# Reading nanobody mutations against a bacterial DUF7674 protein

The target is a bacterial DUF7674 domain-containing protein, and the sequence used here may be one domain of it. The site lies mostly on helices, with some loop residues, and mixes aromatic, aliphatic and charged side chains.

Target sequence: MIDKDEMFPPILKASPSFTPMWEEFLEEWKDENDLPLYLVLGELSRHIASLVEARKVDELKEIFLIVEHWHIEGSAYVKEAATVGLLEELQGENNAVSIEAYLLTESKRWWLKVNEFWDSGKLIRES

Starting nanobody: QLQLVESGGGLVQAGGSMRLSCAASGTDIINMMGWHRQAPGKQRELVAKILRRRTLYDDSVKGRFTISRDNTKNTVYLQMNSLKVEDTAVYYCAAGEVETLEFSYWGQGTQVTVSS

This is the structural model for those sequences.
């Protein structure tokens, strides 16, 4: 089972270019015992969008393997964070269609369920 | 077992305001919440929903109703302003699990009656 504190170490290994953002996040929240990981998941969404534009294919494949494991082996917190903390944020990115191509089996299933949830009330996701 | 309890309903004059509350039992923060309503002889319809911070409103209530959450009390609210007679209905709080992304828990409902 993947717990909350095990989410980001693999991400940083897969995507060292995220480390400056992670270190800034840690510095901003250094006085907190319970880090607000939903905030940094938003930053990871933007980072992934930039990696897609930079065509960092191998890096993206590694990131989405890690996200897939969050969906499969994560605690209740980690599974929820993967869906509403990351996938929902990714759907708001301008290049969401390109990002979708990297999703694996479980992350794709949840991506479609998030779309279905919002489509029942006609969601407009553009700026 | 998650239980939802609505409160705040009653009689109000058209143009008035009312706030509905929905308290959820348990210690878990509930990210997926919604309000539905059912007028006499009609099907239950979505009024508003919230997933974490993002919201969606039915067009008939947009600009007049606001859904919000208070995580310190595990409570969701529906602020209803500029009420109309056609808003008269039983209002139901709903909650879901992110693992299904479907509303699966429902309250008993609270009556809102808007008089002209």
């Amino acid at each position: 089972m993947i717990d909350k504190d095990e989410m980001f170490p693999p991400i940083l290994k897969a995507s060292p270019s995220f480390t400056p953002m992670w270190e800034e996040f840690l510095e901003e929240w250094k006085d907190e015992n319970d880090l607000p990981l939903y905030l940094v998941l938003g930053e990871l969404s933007r980072h992934i969008a930039s990696l897609v534009e930079a065509r960092k294919v191998d890096e993206l494949k590694e990131i989405f393997l890690i996200v897939e494991h969050w969906h499969i082996e994560g605690s209740a917190y980690v599974k929820e964070a993967a869906t509403v903390g990351l996938l929902e944020e990714l759907q708001g990115e301008n290049n969401a269609v390109s990002i979708e191509a990297y999703l694996l089996t479980e992350s794709k299933r949840w991506w479609l369920k998030v779309n279905e949830f919002w489509d029942s009330g006609k969601l407009i996701r553009e700026s | 077992q998650l239980q939802l309890v609505e409160s705040g309903g009653g009689l109000v004059q058209a143009g008035g305001s009312m706030r509905l509350s929905c308290a959820a039992s348990g210690t878990d923060i509930i990210n997926m919440m919604g309000w539905h309503r059912q007028a006499p002889g009609k099907q239950r319809e979505l009024v508003a929903k919230i997933l974490r911070r993002r919201t969606l409103y039915d067009d008939s209530v947009k600009g007049r109703f606001t859904i919000s959450r208070d995580n310190t009390k595990n409570t969701v609210y529906l602020q209803m302003n500029s009420l109309k007679v056609e808003d008269t209905a039983v209002y139901y709080c709903a909650a879901g699990e992110v693992e299904t992304l479907e509303f699966s828990y429902w309250g008993q409902g609270t009556q809102v009656t808007v008089s002209s």

All structures, and all verdicts on whether a mutation strengthens, weakens or maintains binding, are computed rather than measured. Numbering runs sequentially along each chain and follows no antibody scheme. Each trial mutates the parent sequence, meaning the best nanobody so far, and is compared with it.

## 1. Positions 32 and 52

What happens with M to L at position 32 in CDR1 and R to G at position 52 in CDR2?

The starting nanobody has no reliable placement on the target, so its contacts are unknown. The variant is predicted to bind far more tightly and becomes the parent sequence. L32 rests against target F117, while G52 grazes target V84 and E88. Better hydrophobic fit or removal of a long arginine could be responsible.

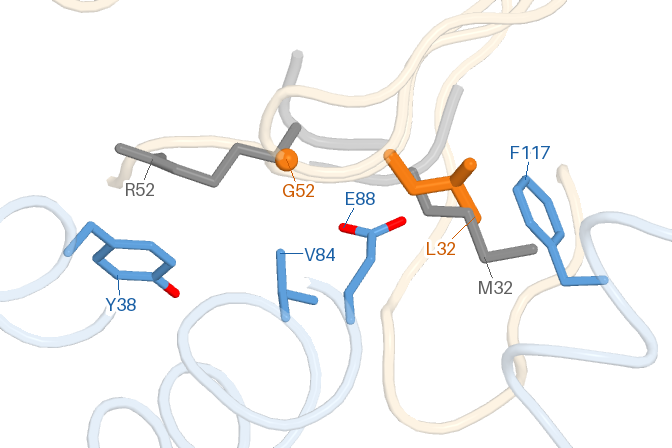
M to L at position 32 and R to G at position 52, with old side chains gray, new ones orange and target Y38, V84, E88 and F117 blue. Each close-up shows one of several predicted models, with close polar atoms joined by dashes; only those that persist from model to model count as bonds in the text.

## 2. Positions 53 and 101

How do R to W at position 53 in CDR2 and L to I at position 101 in CDR3 fare?

R53 forms a salt bridge with target E89, and L101 lies against target W110, K113, V114 and F117. Predicted binding is far weaker, with no dependable pose. The lost charge pair, the altered branching or both may be to blame.

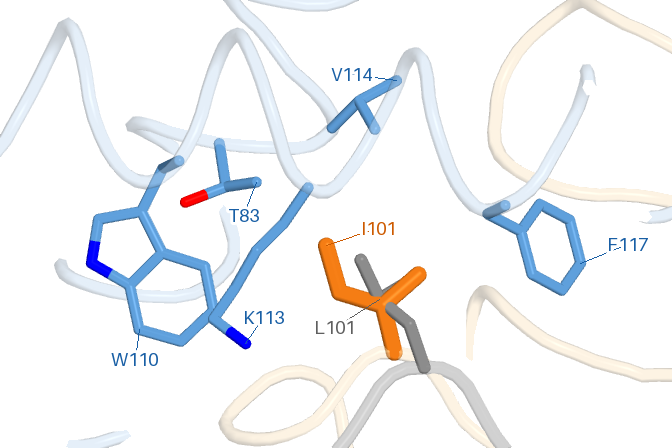
L to I at position 101, beside target W110, K113, V114 and F117.

## 3. Positions 31 and 102

What about N to D at position 31 in CDR1 and E to D at position 102 in CDR3?

N31 hydrogen-bonds to target Y38 and E80 and touches V84, whereas E102 has no lasting contact. This variant is predicted to bind far more weakly, and its placement is uncertain. Aspartate may repel target E80, although its effect is not isolated.

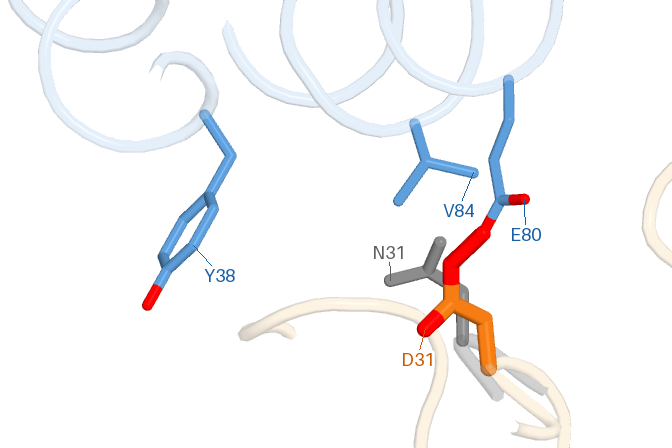
N to D at position 31, near target Y38, E80 and V84.

## 4. Position 51

What does L to I at position 51 do?

This CDR2 leucine nestles among target V84, E88, F117 and W118. With isoleucine, the nanobody is predicted to bind far more weakly and cannot be placed reliably. Since the side chains are isomers, shape probably matters here as well as hydrophobicity.

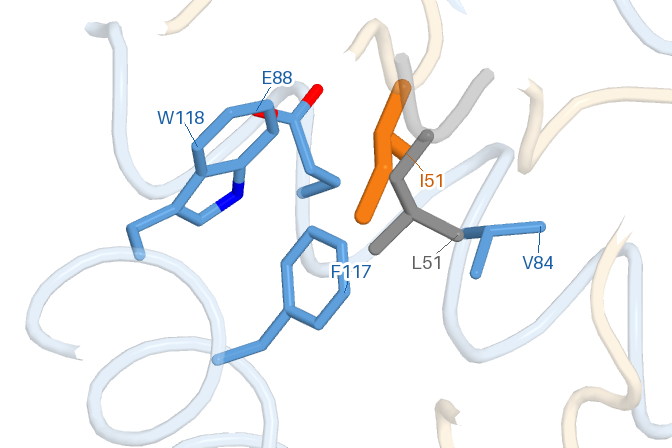
L to I at position 51, among target V84, E88, F117 and W118.

## 5. Position 31

How does N to R at position 31 compare?

The parent's asparagine hydrogen-bonds to target Y38 and E80 and meets V84. The mutant is predicted to bind more weakly. R31 still touches Y38 and gains a salt bridge with E80, but the original hydrogen bonds and V84 contact disappear. Opposite charge apparently does not make up for a well-placed amide.

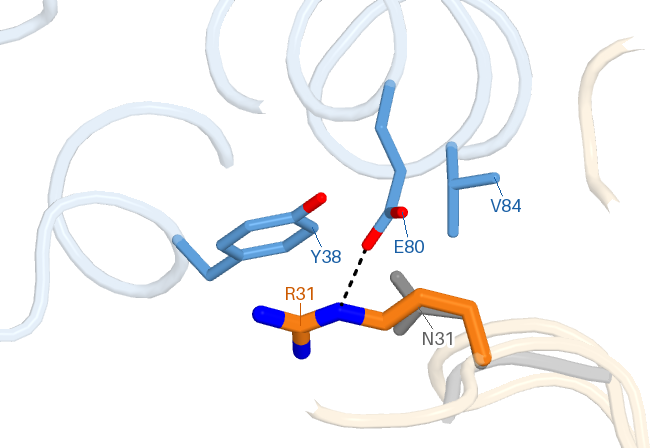
N to R at position 31, with target Y38, E80 and V84.

## 6. Positions 52 and 54

What follows from G to I at position 52 and R to K at position 54?

Within CDR2, G52 skims target V84 and E88, and R54 leans on target W118. The pair gives far weaker predicted binding and no trustworthy pose. Branched isoleucine might strain the loop, or lysine might cover tryptophan less well than arginine's flat guanidinium group.

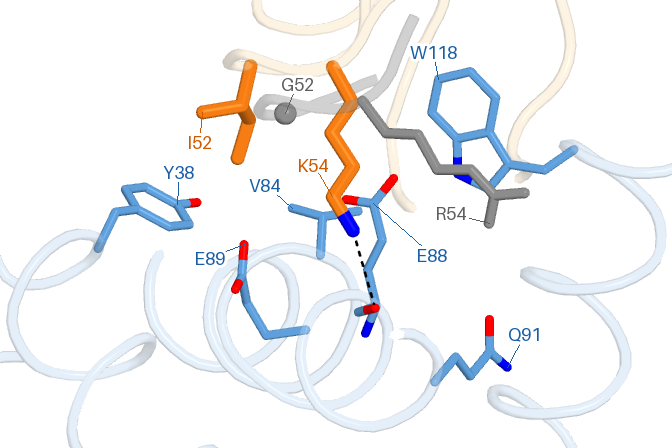
G to I at position 52 and R to K at position 54, near target V84, E88 and W118.

## 7. Position 30

What is the effect of I to P at position 30?

I30, in CDR1, makes no persistent contact with the target. The proline variant is predicted to bind more tightly and becomes the parent sequence. P30 makes none either, so contacts do not explain the gain. Proline may stiffen the loop carrying binder N31 and L32.

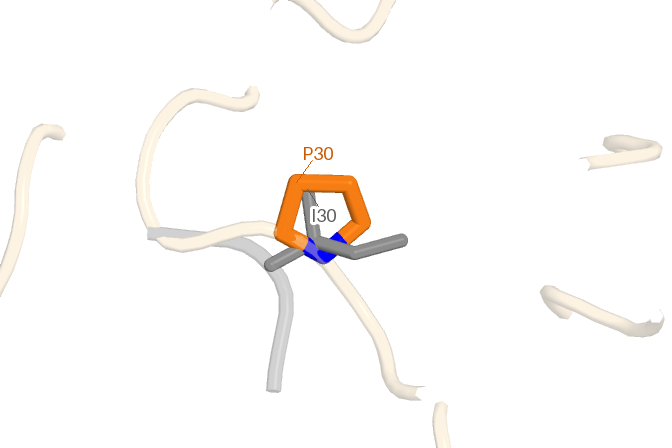
I to P at position 30, with no target residue close enough to draw.

## 8. Positions 32 and 53

Where do L to E at position 32 and R to H at position 53 lead?

L32 sits against target F117, while R53 now only brushes target E88 and E89. The result is predicted to bind far more weakly, with no clear placement. A carboxylate beside phenylalanine is plausibly costly, as is losing a positive charge near glutamates.

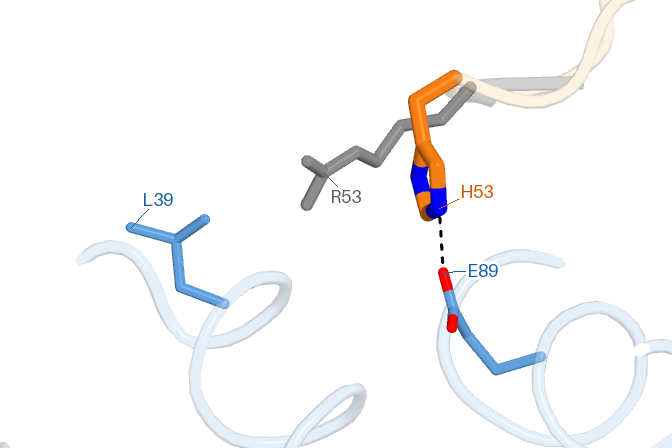
R to H at position 53, beside target L39 and E89.

## 9. Positions 32 and 51

What if L to G at position 32 accompanies L to Y at position 51?

Both leucines touch target F117, and L51 also meets V84, E88 and W118. Computed binding is far weaker, and no reliable complex emerges. Glycine could leave a gap, while tyrosine could crowd its neighbours.

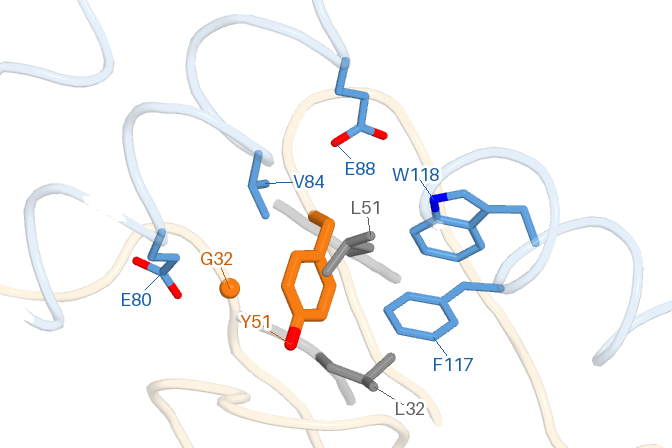
L to G at position 32 and L to Y at position 51, with target V84, E88, F117 and W118.

## 10. Positions 53 and 54

How does the nanobody respond to R to T at position 53 and R to I at position 54?

R53 lightly touches target E88 and E89, and R54 lies on target W118. Without these arginines it is predicted to bind far more weakly, and its pose is unresolved. Removing positive charge beside an acidic patch is a possible cause.

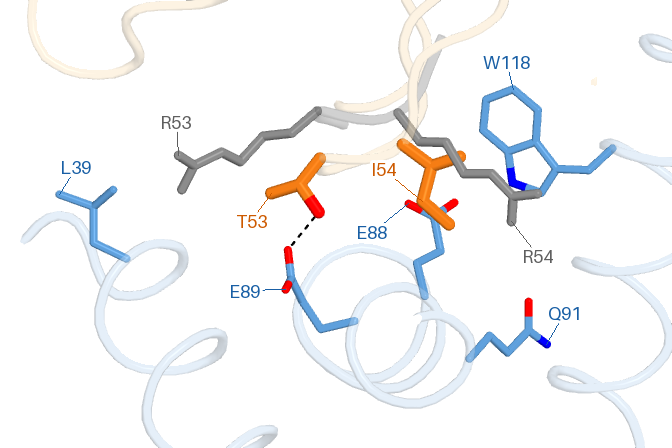
R to T at position 53 and R to I at position 54, near target E88, E89 and W118.

## 11. Positions 52 and 55

What comes of G to Y at position 52 and T to I at position 55?

Both CDR2 residues make only glancing contact, G52 with target V84 and E88 and T55 with target W118. The variant is predicted to bind more tightly, and both mutations enter the parent sequence. Y52 settles against target Y38, while I55 still just grazes W118. The new aromatic contact may help, but neither mutation is tested alone.

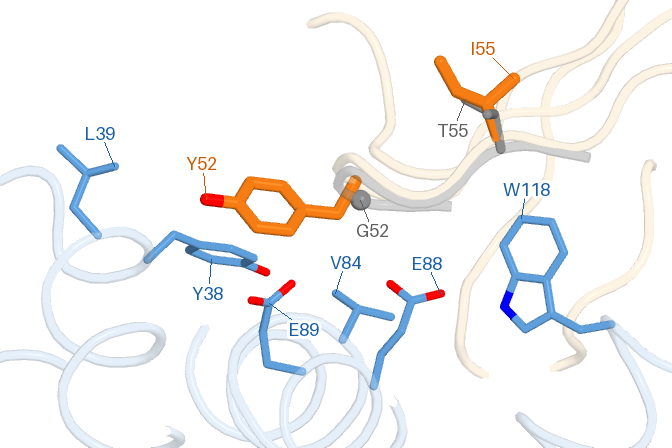
G to Y at position 52 and T to I at position 55, with target Y38, V84, E88 and W118.

## 12. Positions 31 and 56

What do N to F at position 31 and L to S at position 56 bring?

N31 hydrogen-bonds to target Y38 and E80 and touches V84, and L56 in CDR2 rests on target W118. This combination is predicted to bind more weakly. F31 contacts Y38 and E80 without hydrogen bonding, and S56 keeps contact with W118. Losing the amide is a likely cost, as in trial 5, though serine may contribute.

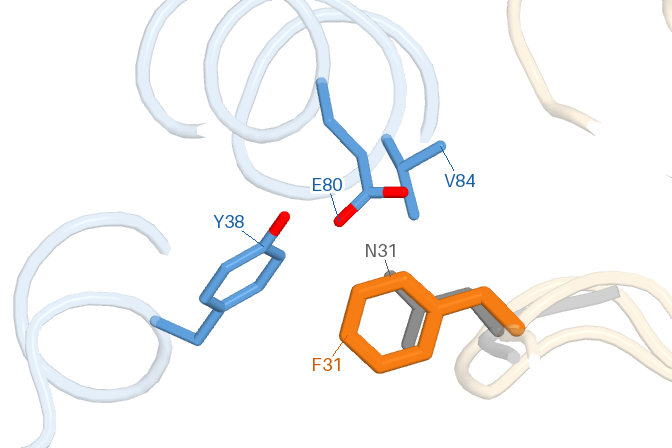
N to F at position 31, beside target Y38, E80 and V84.

## 13. Positions 55 and 56

How do I to F at position 55 and L to G at position 56 play out?

I55 brushes target W118, and L56 sits firmly against it. Predicted binding is tighter, so this becomes the parent sequence. F55 and G56 each make only faint contact with W118, which leaves the gain unexplained.

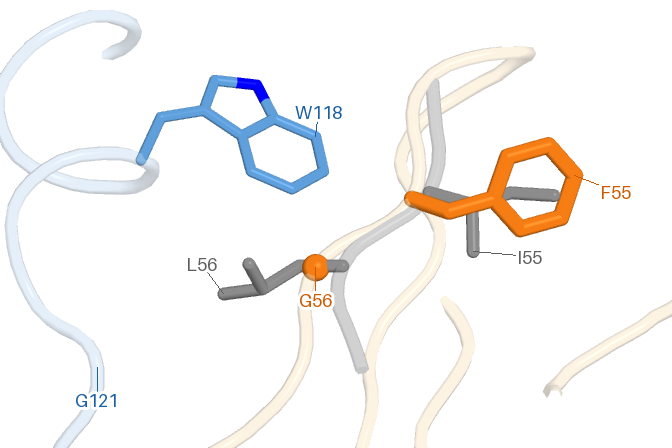
I to F at position 55 and L to G at position 56, near target W118 and G121.

## 14. Position 54

What changes with R to N at position 54?

R54 lies along target W118. The asparagine variant is predicted to bind more weakly. Yet N54 hydrogen-bonds to target E88 and touches W118 and R125. Binder L46 and K49 also reach target L123, and binder F55 forms a backbone-to-backbone hydrogen bond with target E126. Arginine's charge or broad face may be worth more than these additions.

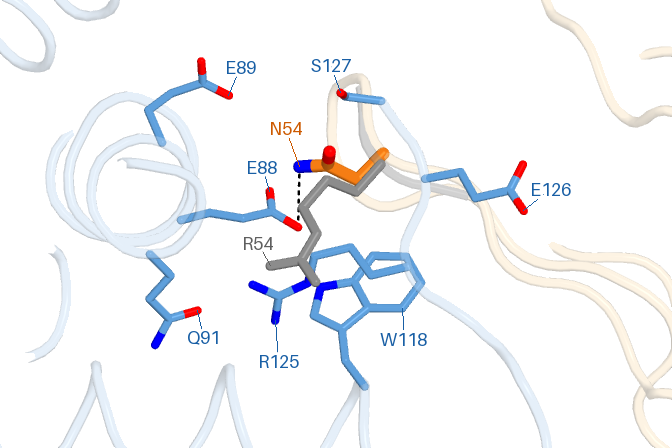
R to N at position 54, with target E88, W118, R125 and E126.

## 15. Positions 32 and 51

What results from L to N at position 32 and L to W at position 51?

L32 contacts target F117, and L51 fits among target V84, E88, F117 and W118. The mutant is predicted to bind far more weakly and has no credible pose. Asparagine may be too polar for this patch, tryptophan too bulky, or both.

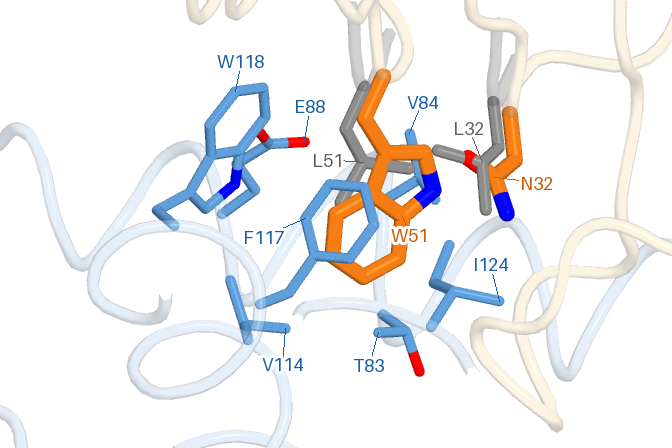
L to N at position 32 and L to W at position 51, among target V84, E88, F117 and W118.

## 16. Positions 49 and 98

How do K to T at position 49 in CDR2 and V to L at position 98 in CDR3 compare?

K49 hydrogen-bonds to the backbone of target F117 and lies against F117 and W118, while V98 meets target E80, T83 and V84. This variant is predicted to bind far more weakly. The nanobody shifts, T49 keeps the packing without the hydrogen bond, and L98 loses V84. Those losses may outweigh new contacts from binder L46, R54 and F55 to target L123, R125 and E126, respectively.

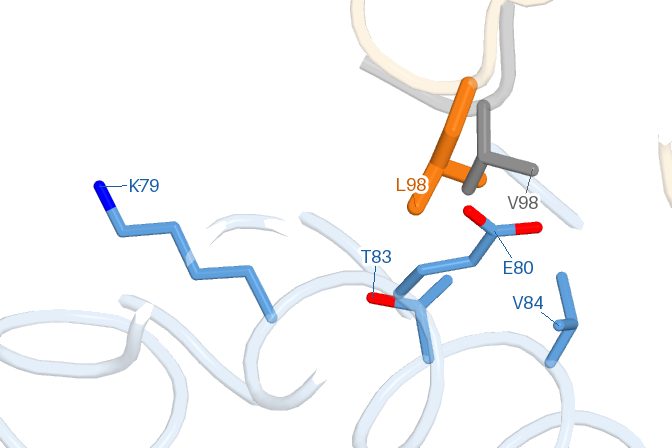
V to L at position 98, beside target K79, E80, T83 and V84.

## The resulting design

The best design comes from trial 13 and is predicted to bind far more tightly than the start. It carries P30, L32, Y52, F55 and G56 in place of the original residues.

Final nanobody: QLQLVESGGGLVQAGGSMRLSCAASGTDIPNLMGWHRQAPGKQRELVAKILYRRFGYDDSVKGRFTISRDNTKNTVYLQMNSLKVEDTAVYYCAAGEVETLEFSYWGQGTQVTVSS

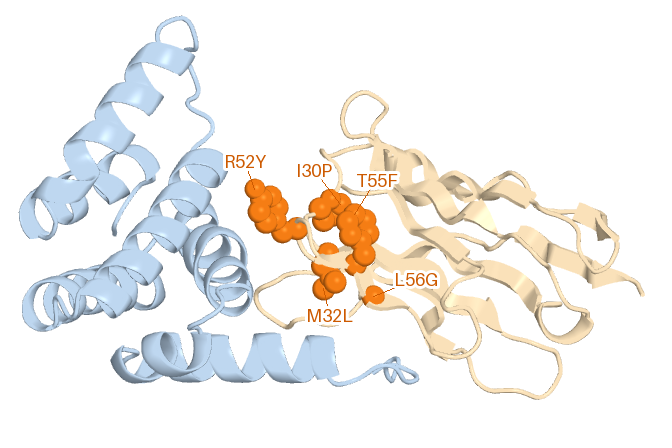
The whole final complex, with the target pale blue, the binder pale orange and side chains that differ from the start as orange spheres.

## What does this target want from a binder?

The predictions favor a closely fitted hydrophobic core: binder L51 among target V84, E88, F117 and W118, binder L32 and L101 on target F117, and binder V98 against target E80, T83 and V84. An aromatic binder Y52 adds contact with target Y38 and V84.

Around that core, they favor a neutral amide at binder position 31 for target Y38 and E80, lysine at 49 for the target F117 backbone, and arginines at 53 and 54 for target E89 and W118. Binder P30 and the F55–G56 pair are also favored despite little or no contact.

Single mutations argue against isoleucine at 51, arginine at 31 and asparagine at 54. Paired mutations suggest, less certainly, avoiding large aromatics at 51, polar residues or glycine at 32, and an acid near target E80. Extra contacts alone do not ensure tighter predicted binding.